Q: A lysine projects from a helix of the target, a bacterial BolA family transcriptional regulator, toward the nanobody facing it.

The target sequence is: MNAIVDQVKETIENALPGATVHVLDPMNDGQHLQAFVISPVFEGVMLIKQHQMVMKPLKEAMAQAVHALGLKTFTPQKWNEEKSKYGF

The starting nanobody is: QWQLVESGGGLVQAGGSLRLSCTASGFTFSGASMGWYRQTAGNEREWVALIDSDGKTYYADSVKGRFTISRDNAKNTVYLQMNSLKPEDTAVYYCTATFLTPDGWFRTYWGQGTPVTVSS

Folding the sequences together gives this model.
Amino acid sequence: MNAIVDQVKETIENALPGATVHVLDPMNDGQHLQAFVISPVFEGVMLIKQHQMVMKPLKEAMAQAVHALGLKTFTPQKWNEEKSKYGF
Amino acid sequence: QWQLVESGGGLVQAGGSLRLSCTASGFTFSGASMGWYRQTAGNEREWVALIDSDGKTYYADSVKGRFTISRDNAKNTVYLQMNSLKPEDTAVYYCTATFLTPDGWFRTYWGQGTPVTVSS
């Protein structure tokens, strides 16, 4: 379970240098992951495109893991406004 | 509410071909990544193929060269063309869709599955 969390986090960090990446497994089963990805590169980018910027490298490296992952993306400003909703 | 409805499963001889379809509703299909998984009795589900919204395709090693995933955005339908079928391909095949829901989550959802049996 920790291995898939670490792999997802590392894959995203490698693809989006400088991003802050949190990957949670609240069910502790490796099958219901939550990823929060924060980066200034998302400024001015439509939300679906922000998700594609994260999901494309994950598909390339870990296509089999895509079904296990829920994803949210944020600019740093939006993250600061909303992170308390998610326990941060 | 979204739905994914698979069809096209059945019994086929080894070496034969079968085409699965999955018709989607309740979300913006053209923005979703679509895929197929399969599951044999008593085993975990196995990823088969994925096609993203730009049309790029990805395949498990066990099916490369034999299976082709495609999509028709006008019909809200994803297809899996399965050629050179082997008994090992016998499984229930599940359609998947990965898309953004109104709560801001980008997640994968599953159909109910369509059974495929490949006999020798």

How do they meet?

A: That lysine, target Lys59, lies against the binder's CDR1 and CDR2. CDR3 reaches across the target's helix and strand surfaces, while framework residues surround target His67. Numbering is sequential along each chain, with no antibody scheme. All structures and binding changes here are computed predictions, not laboratory measurements. Each variant is compared with the parent, the best design so far.

Q: What does D52L+F106V do?

A: It is predicted to bind worse. In the parent, binder Asp52 rests against target Lys59, and binder Phe106 nestles among target Ile48, His51, Met55 and Leu71. Losing either the acid or the large ring could hurt, but the variant cannot be placed reliably, so the cause stays open.

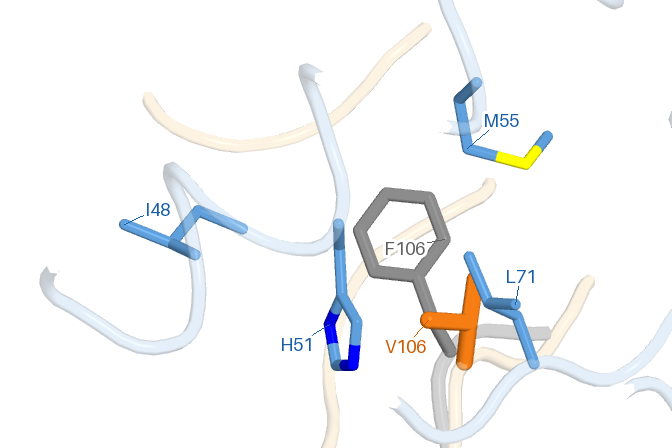
F106V is overlaid on the parent's pose, with the old side chain gray, the new one orange, and target Ile48, His51, Met55 and Leu71 blue. The close-ups each come from a single predicted structure, whose polar contacts are dashed; some don't hold up in repeat predictions, and the text doesn't count them.

Q: And S53H+W105Y?

A: Predicted affinity decreases. Binder Ser53 only grazes target Gln52, whereas Trp105 in CDR3 lies across target strand residues Gln34, Phe36, Gly70, Leu71 and Lys72. Tyrosine may cover that surface less well, though the variant's binding geometry is uncertain and the histidine could also contribute.

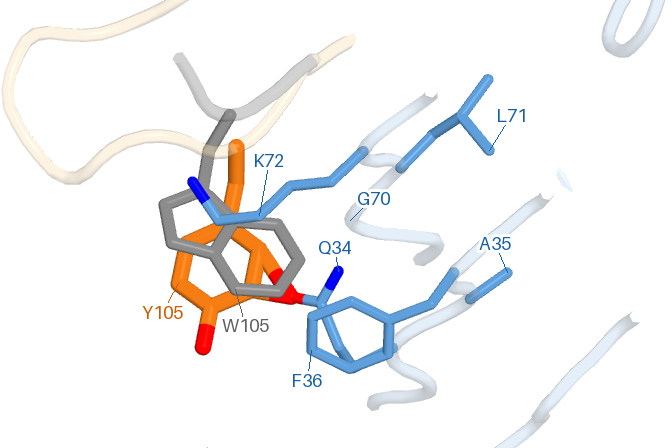
W105Y is shown with target Gln34, Phe36, Gly70, Leu71 and Lys72.

Q: What about W105V+F106Y?

A: This too is predicted to bind worse, so the starting design remains the parent. Valine removes the broad ring from the target's strands, and tyrosine adds a hydroxyl to a ring in largely hydrophobic surroundings. Either could be unfavorable, and there is no dependable model of the new contacts.

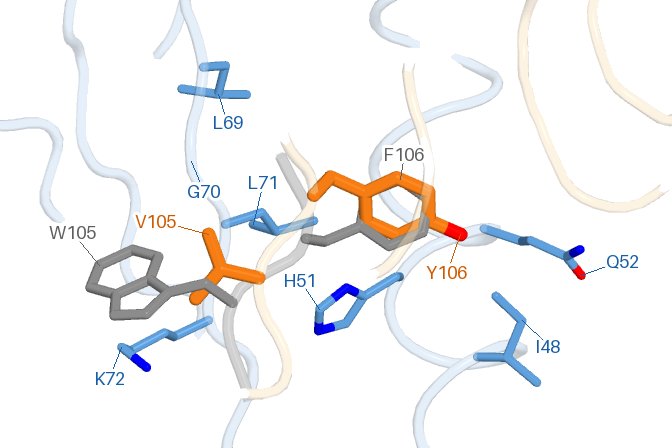
W105V+F106Y is shown with target Ile48, His51, Gly70, Leu71 and Lys72.

Q: How does G31T, in CDR1, fare?

A: Predicted affinity increases, and this variant becomes the parent. Glycine makes no consistent contact, while threonine reaches target Ile48. A small added hydrophobic contact probably accounts for the gain.

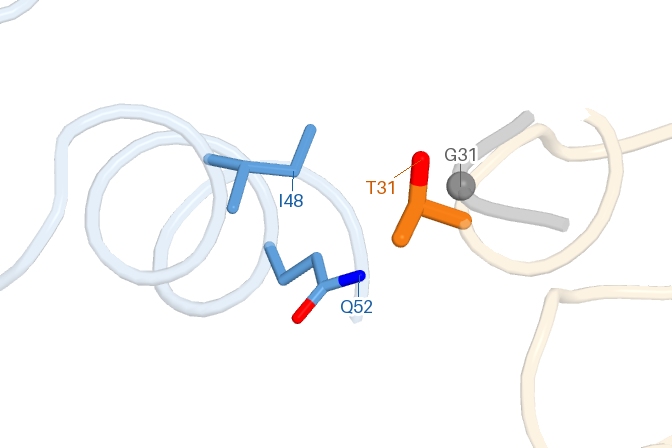
G31T is shown beside target Ile48 and Gln52.

Q: What happens with K56T in CDR2?

A: Predicted affinity is about the same, and the parent stays. Binder Lys56 forms a salt bridge with target Glu60; threonine instead hydrogen bonds to the target's own Lys56. One polar interaction may compensate for the other.

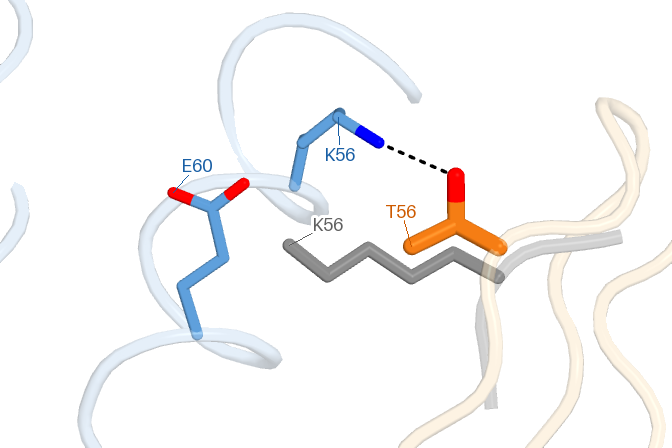
Binder mutation K56T is shown with target Lys56 and Glu60.

Q: And S33D, back in CDR1?

A: It is predicted to bind far better and is carried forward with G31T. Binder Ser33 hydrogen bonds to target Lys59, whereas aspartate lies against the lysine and forms a salt bridge. Pairing opposite charges likely explains the gain, which comes even though binder Phe106 stops packing against target Leu71.

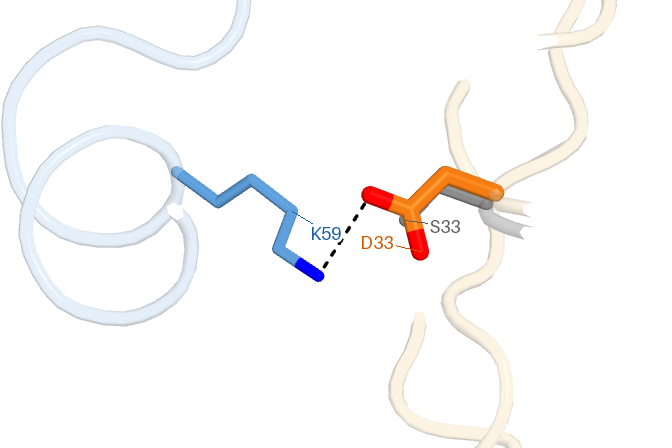
S33D is shown beside target Lys59.

Q: What does T31H+Y58Q do?

A: Predicted affinity decreases sharply. Binder His31 only brushes target Ile48, where threonine sits against it. In CDR2, Tyr58 covers target Lys59, Glu60 and Ala63 and hydrogen bonds to Glu60; glutamine offers just a hydrogen bond to the Lys59 backbone. Both positions lose packing, so neither can take the blame alone.

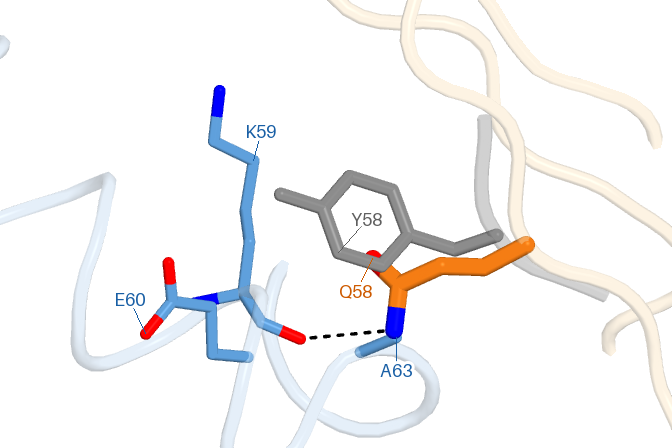
Y58Q is shown with target Lys59, Glu60 and Ala63.

Q: How about F106W?

A: It is predicted to bind about as well as the parent and is not kept. Tryptophan contacts target Ile48, His51 and Met55 as phenylalanine does, and retains the backbone hydrogen bond with target Leu71. Binder Leu100 also reaches Ile48. The larger ring seems to fit without a clear benefit.

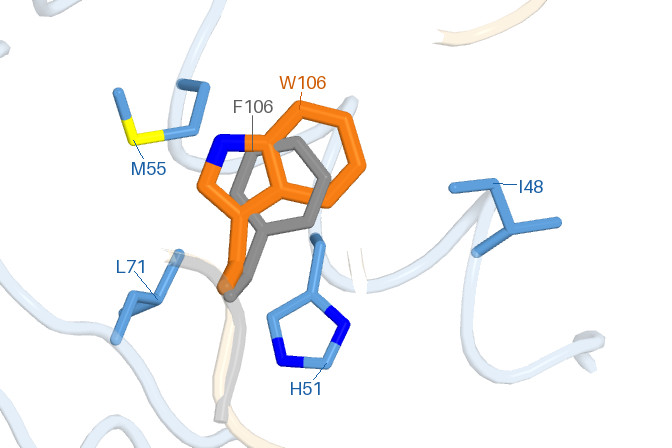
F106W is shown among target Ile48, His51, Met55 and Leu71.

Q: And Y58F?

A: Predicted affinity holds steady, so tyrosine stays. Phenylalanine gives up the hydrogen bond to target Glu60 but still covers Lys59, Glu60 and Ala63. This suggests that the hydroxyl is dispensable while the ring remains.

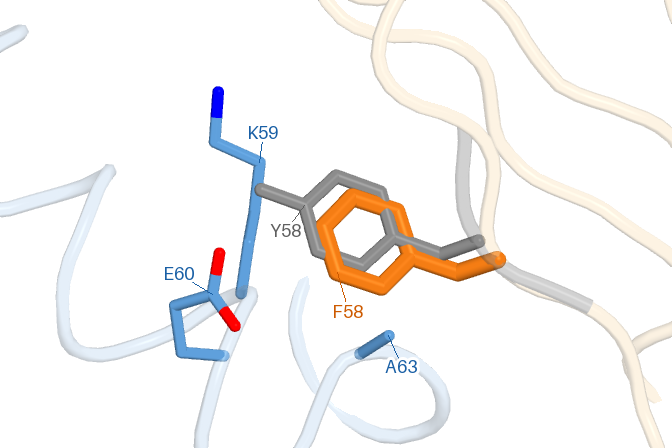
Y58F is shown with target Lys59, Glu60 and Ala63.

Q: What comes of R107L in CDR3?

A: The variant is predicted to bind far worse. Arginine only skims target Leu69 and Gly70; leucine settles against Leu69, and the nanobody shifts. Binder Thr108 and Trp110 gain backbone hydrogen bonds with target Leu69 and His67, respectively. However, binder Asp33 loses its packing and salt bridge with target Lys59, and binder Tyr37 loses its hydrogen bond to the target's Gln64 backbone. The new contacts apparently come at the expense of more valuable ones.

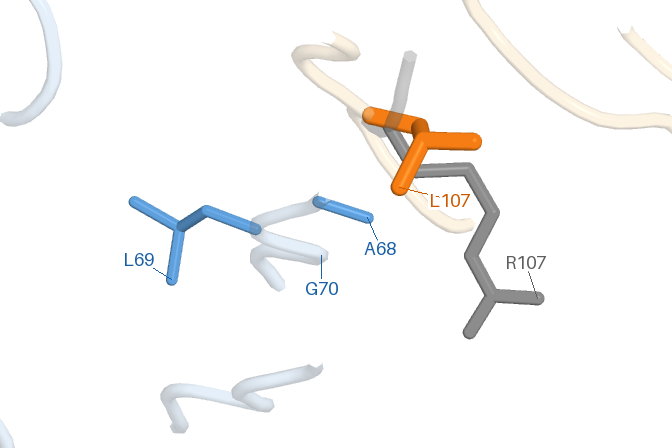
R107L is shown beside target Ala68, Leu69 and Gly70.

Q: What about Y58R?

A: Predicted affinity decreases. Arginine touches target Lys59 and hydrogen bonds to its backbone, but lacks tyrosine's contacts with target Glu60 and Ala63. It also brings a positive charge close to the lysine, so repulsion may add to the lost packing.

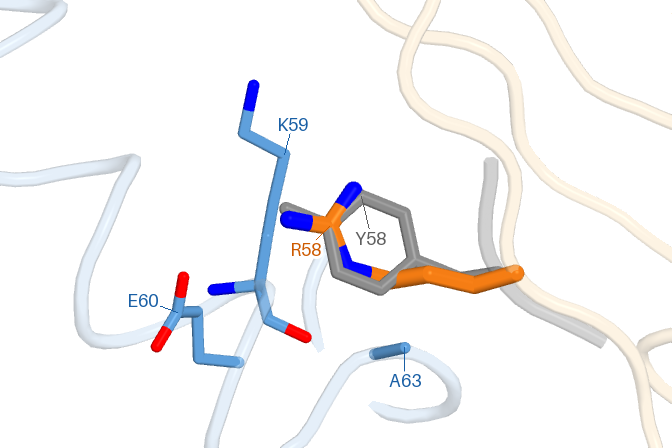
Y58R is shown with target Lys59, Glu60 and Ala63.

Q: How does T98S+F106W, both in CDR3, compare?

A: It is predicted to bind better and becomes the parent. Binder Trp106 keeps phenylalanine's contacts, binder Leu100 gains target Ile48, and the binder's Gly104 backbone hydrogen bonds to target His51, while binder Asp52 stops packing against target Lys59. Since F106W alone makes little difference, T98S appears to matter, by itself or in combination. Neither threonine nor serine there touches the target consistently, so any effect is probably indirect, perhaps through the shape of the loop.

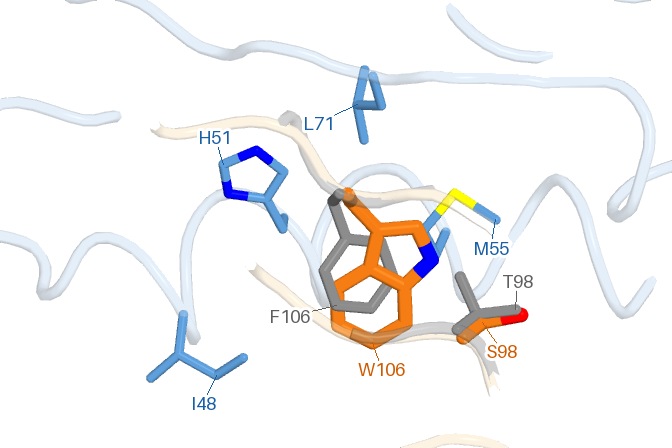
T98S+F106W is shown with target Ile48, His51, Met55 and Leu71.

Q: And D103W?

A: Predicted affinity is essentially unchanged, and the parent stays. This CDR3 position hydrogen bonds to target Lys72 through its backbone with either residue, which may be why such a different side chain is tolerated.

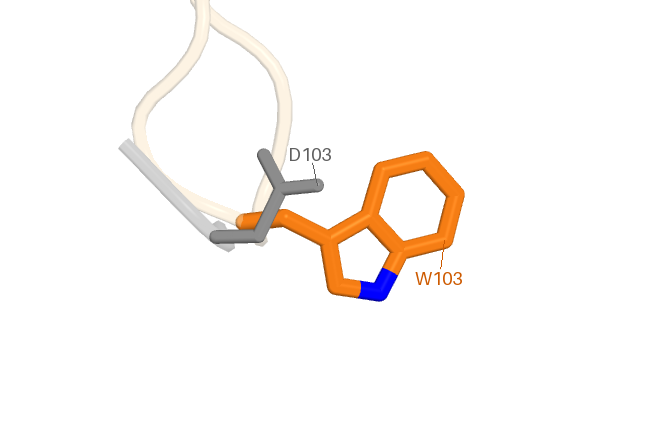
D103W is shown with no target residue near enough to draw.

Q: What does D33V+G104Y do?

A: It is predicted to bind much worse. Binder Val33 still touches target Lys59 but cannot form the salt bridge. Binder Tyr104 trades glycine's backbone hydrogen bond to target His51 for contact with target Leu47, and binder Tyr58 loses target Ala63. The missing charge is a plausible cause, though this pair does not isolate it.

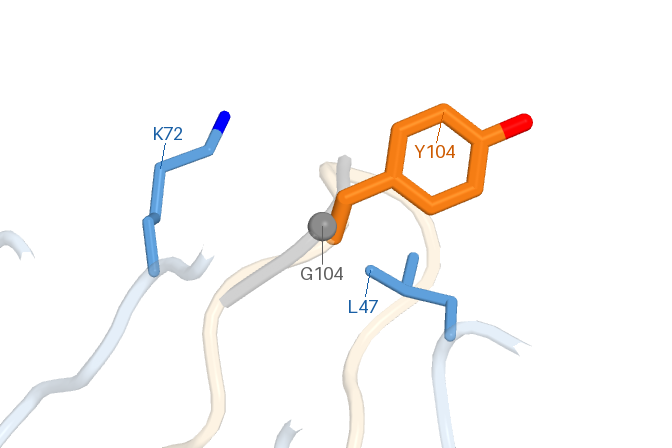
G104Y is shown with target Leu47 and Lys72.

Q: What about D33S on its own?

A: Predicted affinity decreases. Serine replaces the salt bridge to target Lys59 with a hydrogen bond. Binder Asp52 also loses its salt bridge to that lysine, though it now packs against it, and binder Leu100 loses target His51. This supports the inference that position 33 benefits from a negative charge.

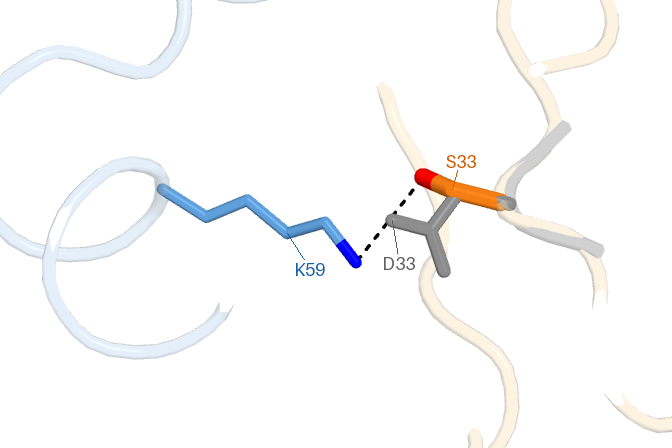
D33S is shown beside target Lys59.

Q: And G104K?

A: The variant is predicted to bind about equally well and is not kept. Like tyrosine, lysine contacts target Leu47 and gives up the backbone hydrogen bond to target His51. That exchange seems affordable, which points toward D33V as the larger problem in the earlier pair.

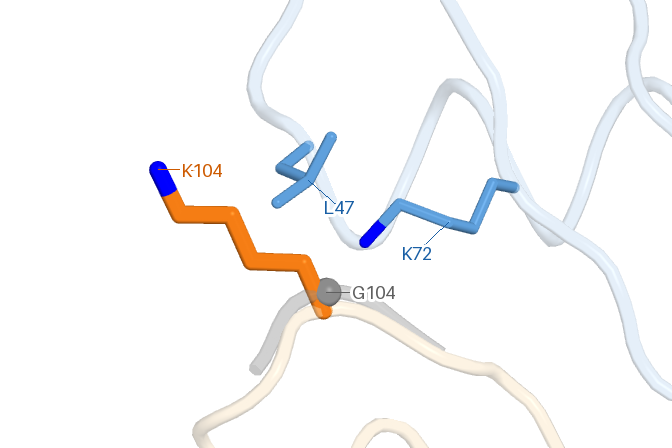
G104K is shown with target Leu47 and Lys72.

Q: How does Y58G fare?

A: Predicted affinity decreases steeply. Glycine maintains none of tyrosine's contacts with target Lys59, Glu60 and Ala63. Taken with the phenylalanine, arginine and glutamine variants, this suggests that an aromatic ring suits this patch better than a flexible polar side chain or none at all.

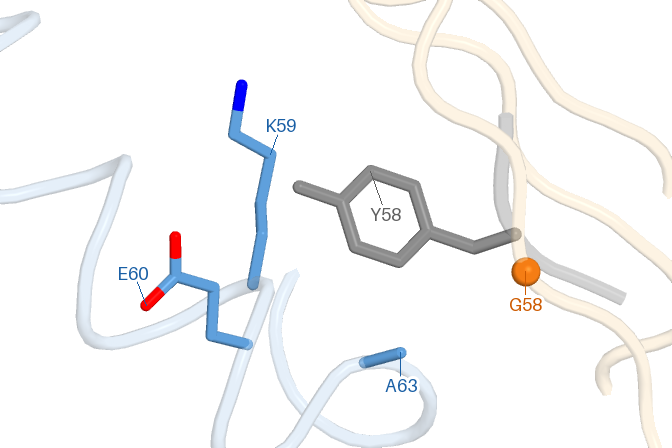
Y58G is shown with target Lys59, Glu60 and Ala63.

Q: What happens with W105S?

A: It is predicted to bind worse. Tryptophan spreads over the target's strands, while serine makes only glancing contact with target His51, Leu71 and Lys72. Here position 105 changes alone, so the loss of broad aromatic packing is the likely cause.

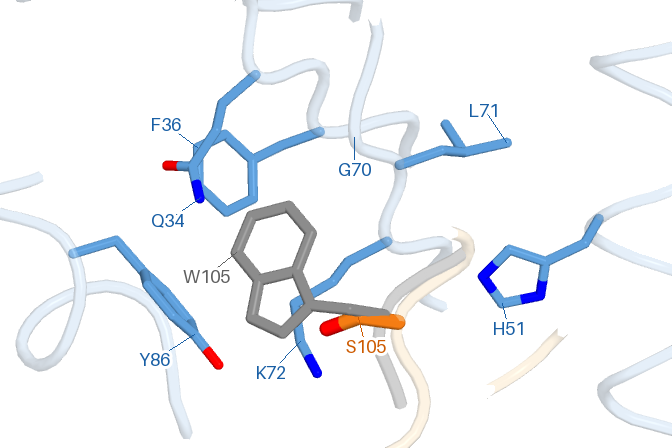
W105S is shown with target Gln34, Phe36, His51, Gly70, Leu71 and Lys72.

Q: Which design is best overall?

A: The one carrying G31T+S33D+T98S+F106W, which is predicted to bind far better than the start, with a confidently modelled interface.

Its sequence is: QWQLVESGGGLVQAGGSLRLSCTASGFTFSTADMGWYRQTAGNEREWVALIDSDGKTYYADSVKGRFTISRDNAKNTVYLQMNSLKPEDTAVYYCTASFLTPDGWWRTYWGQGTPVTVSS

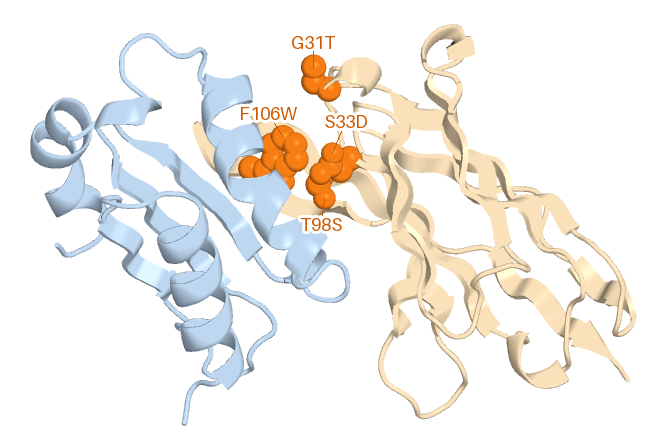
The whole complex is shown with the target pale blue, the binder pale orange, and side chains that differ from the start as orange spheres.

Q: What does this target want from a binder?

A: The predictions favor negative charge beside target Lys59, supplied by binder Asp33 alongside Asp52, and a tyrosine or phenylalanine at binder position 58 covering target Lys59, Glu60 and Ala63. They also favor large aromatics in CDR3: Trp105 across the target's strands, and Trp106, together with Ser98, for the patch formed by target Ile48, His51 and Met55. Binder Thr31 adds packing against Ile48. The framework contacts around target His67 persist in the best design, though no variant mutates those residues.

Binder positions 56, 103 and 104 appear more tolerant. The predictions argue against shrinking the aromatic side chains, removing the charge at position 33, putting a positive charge at 58, or adding a leucine at 107, which shifts the nanobody and separates Asp33 from the target's lysine.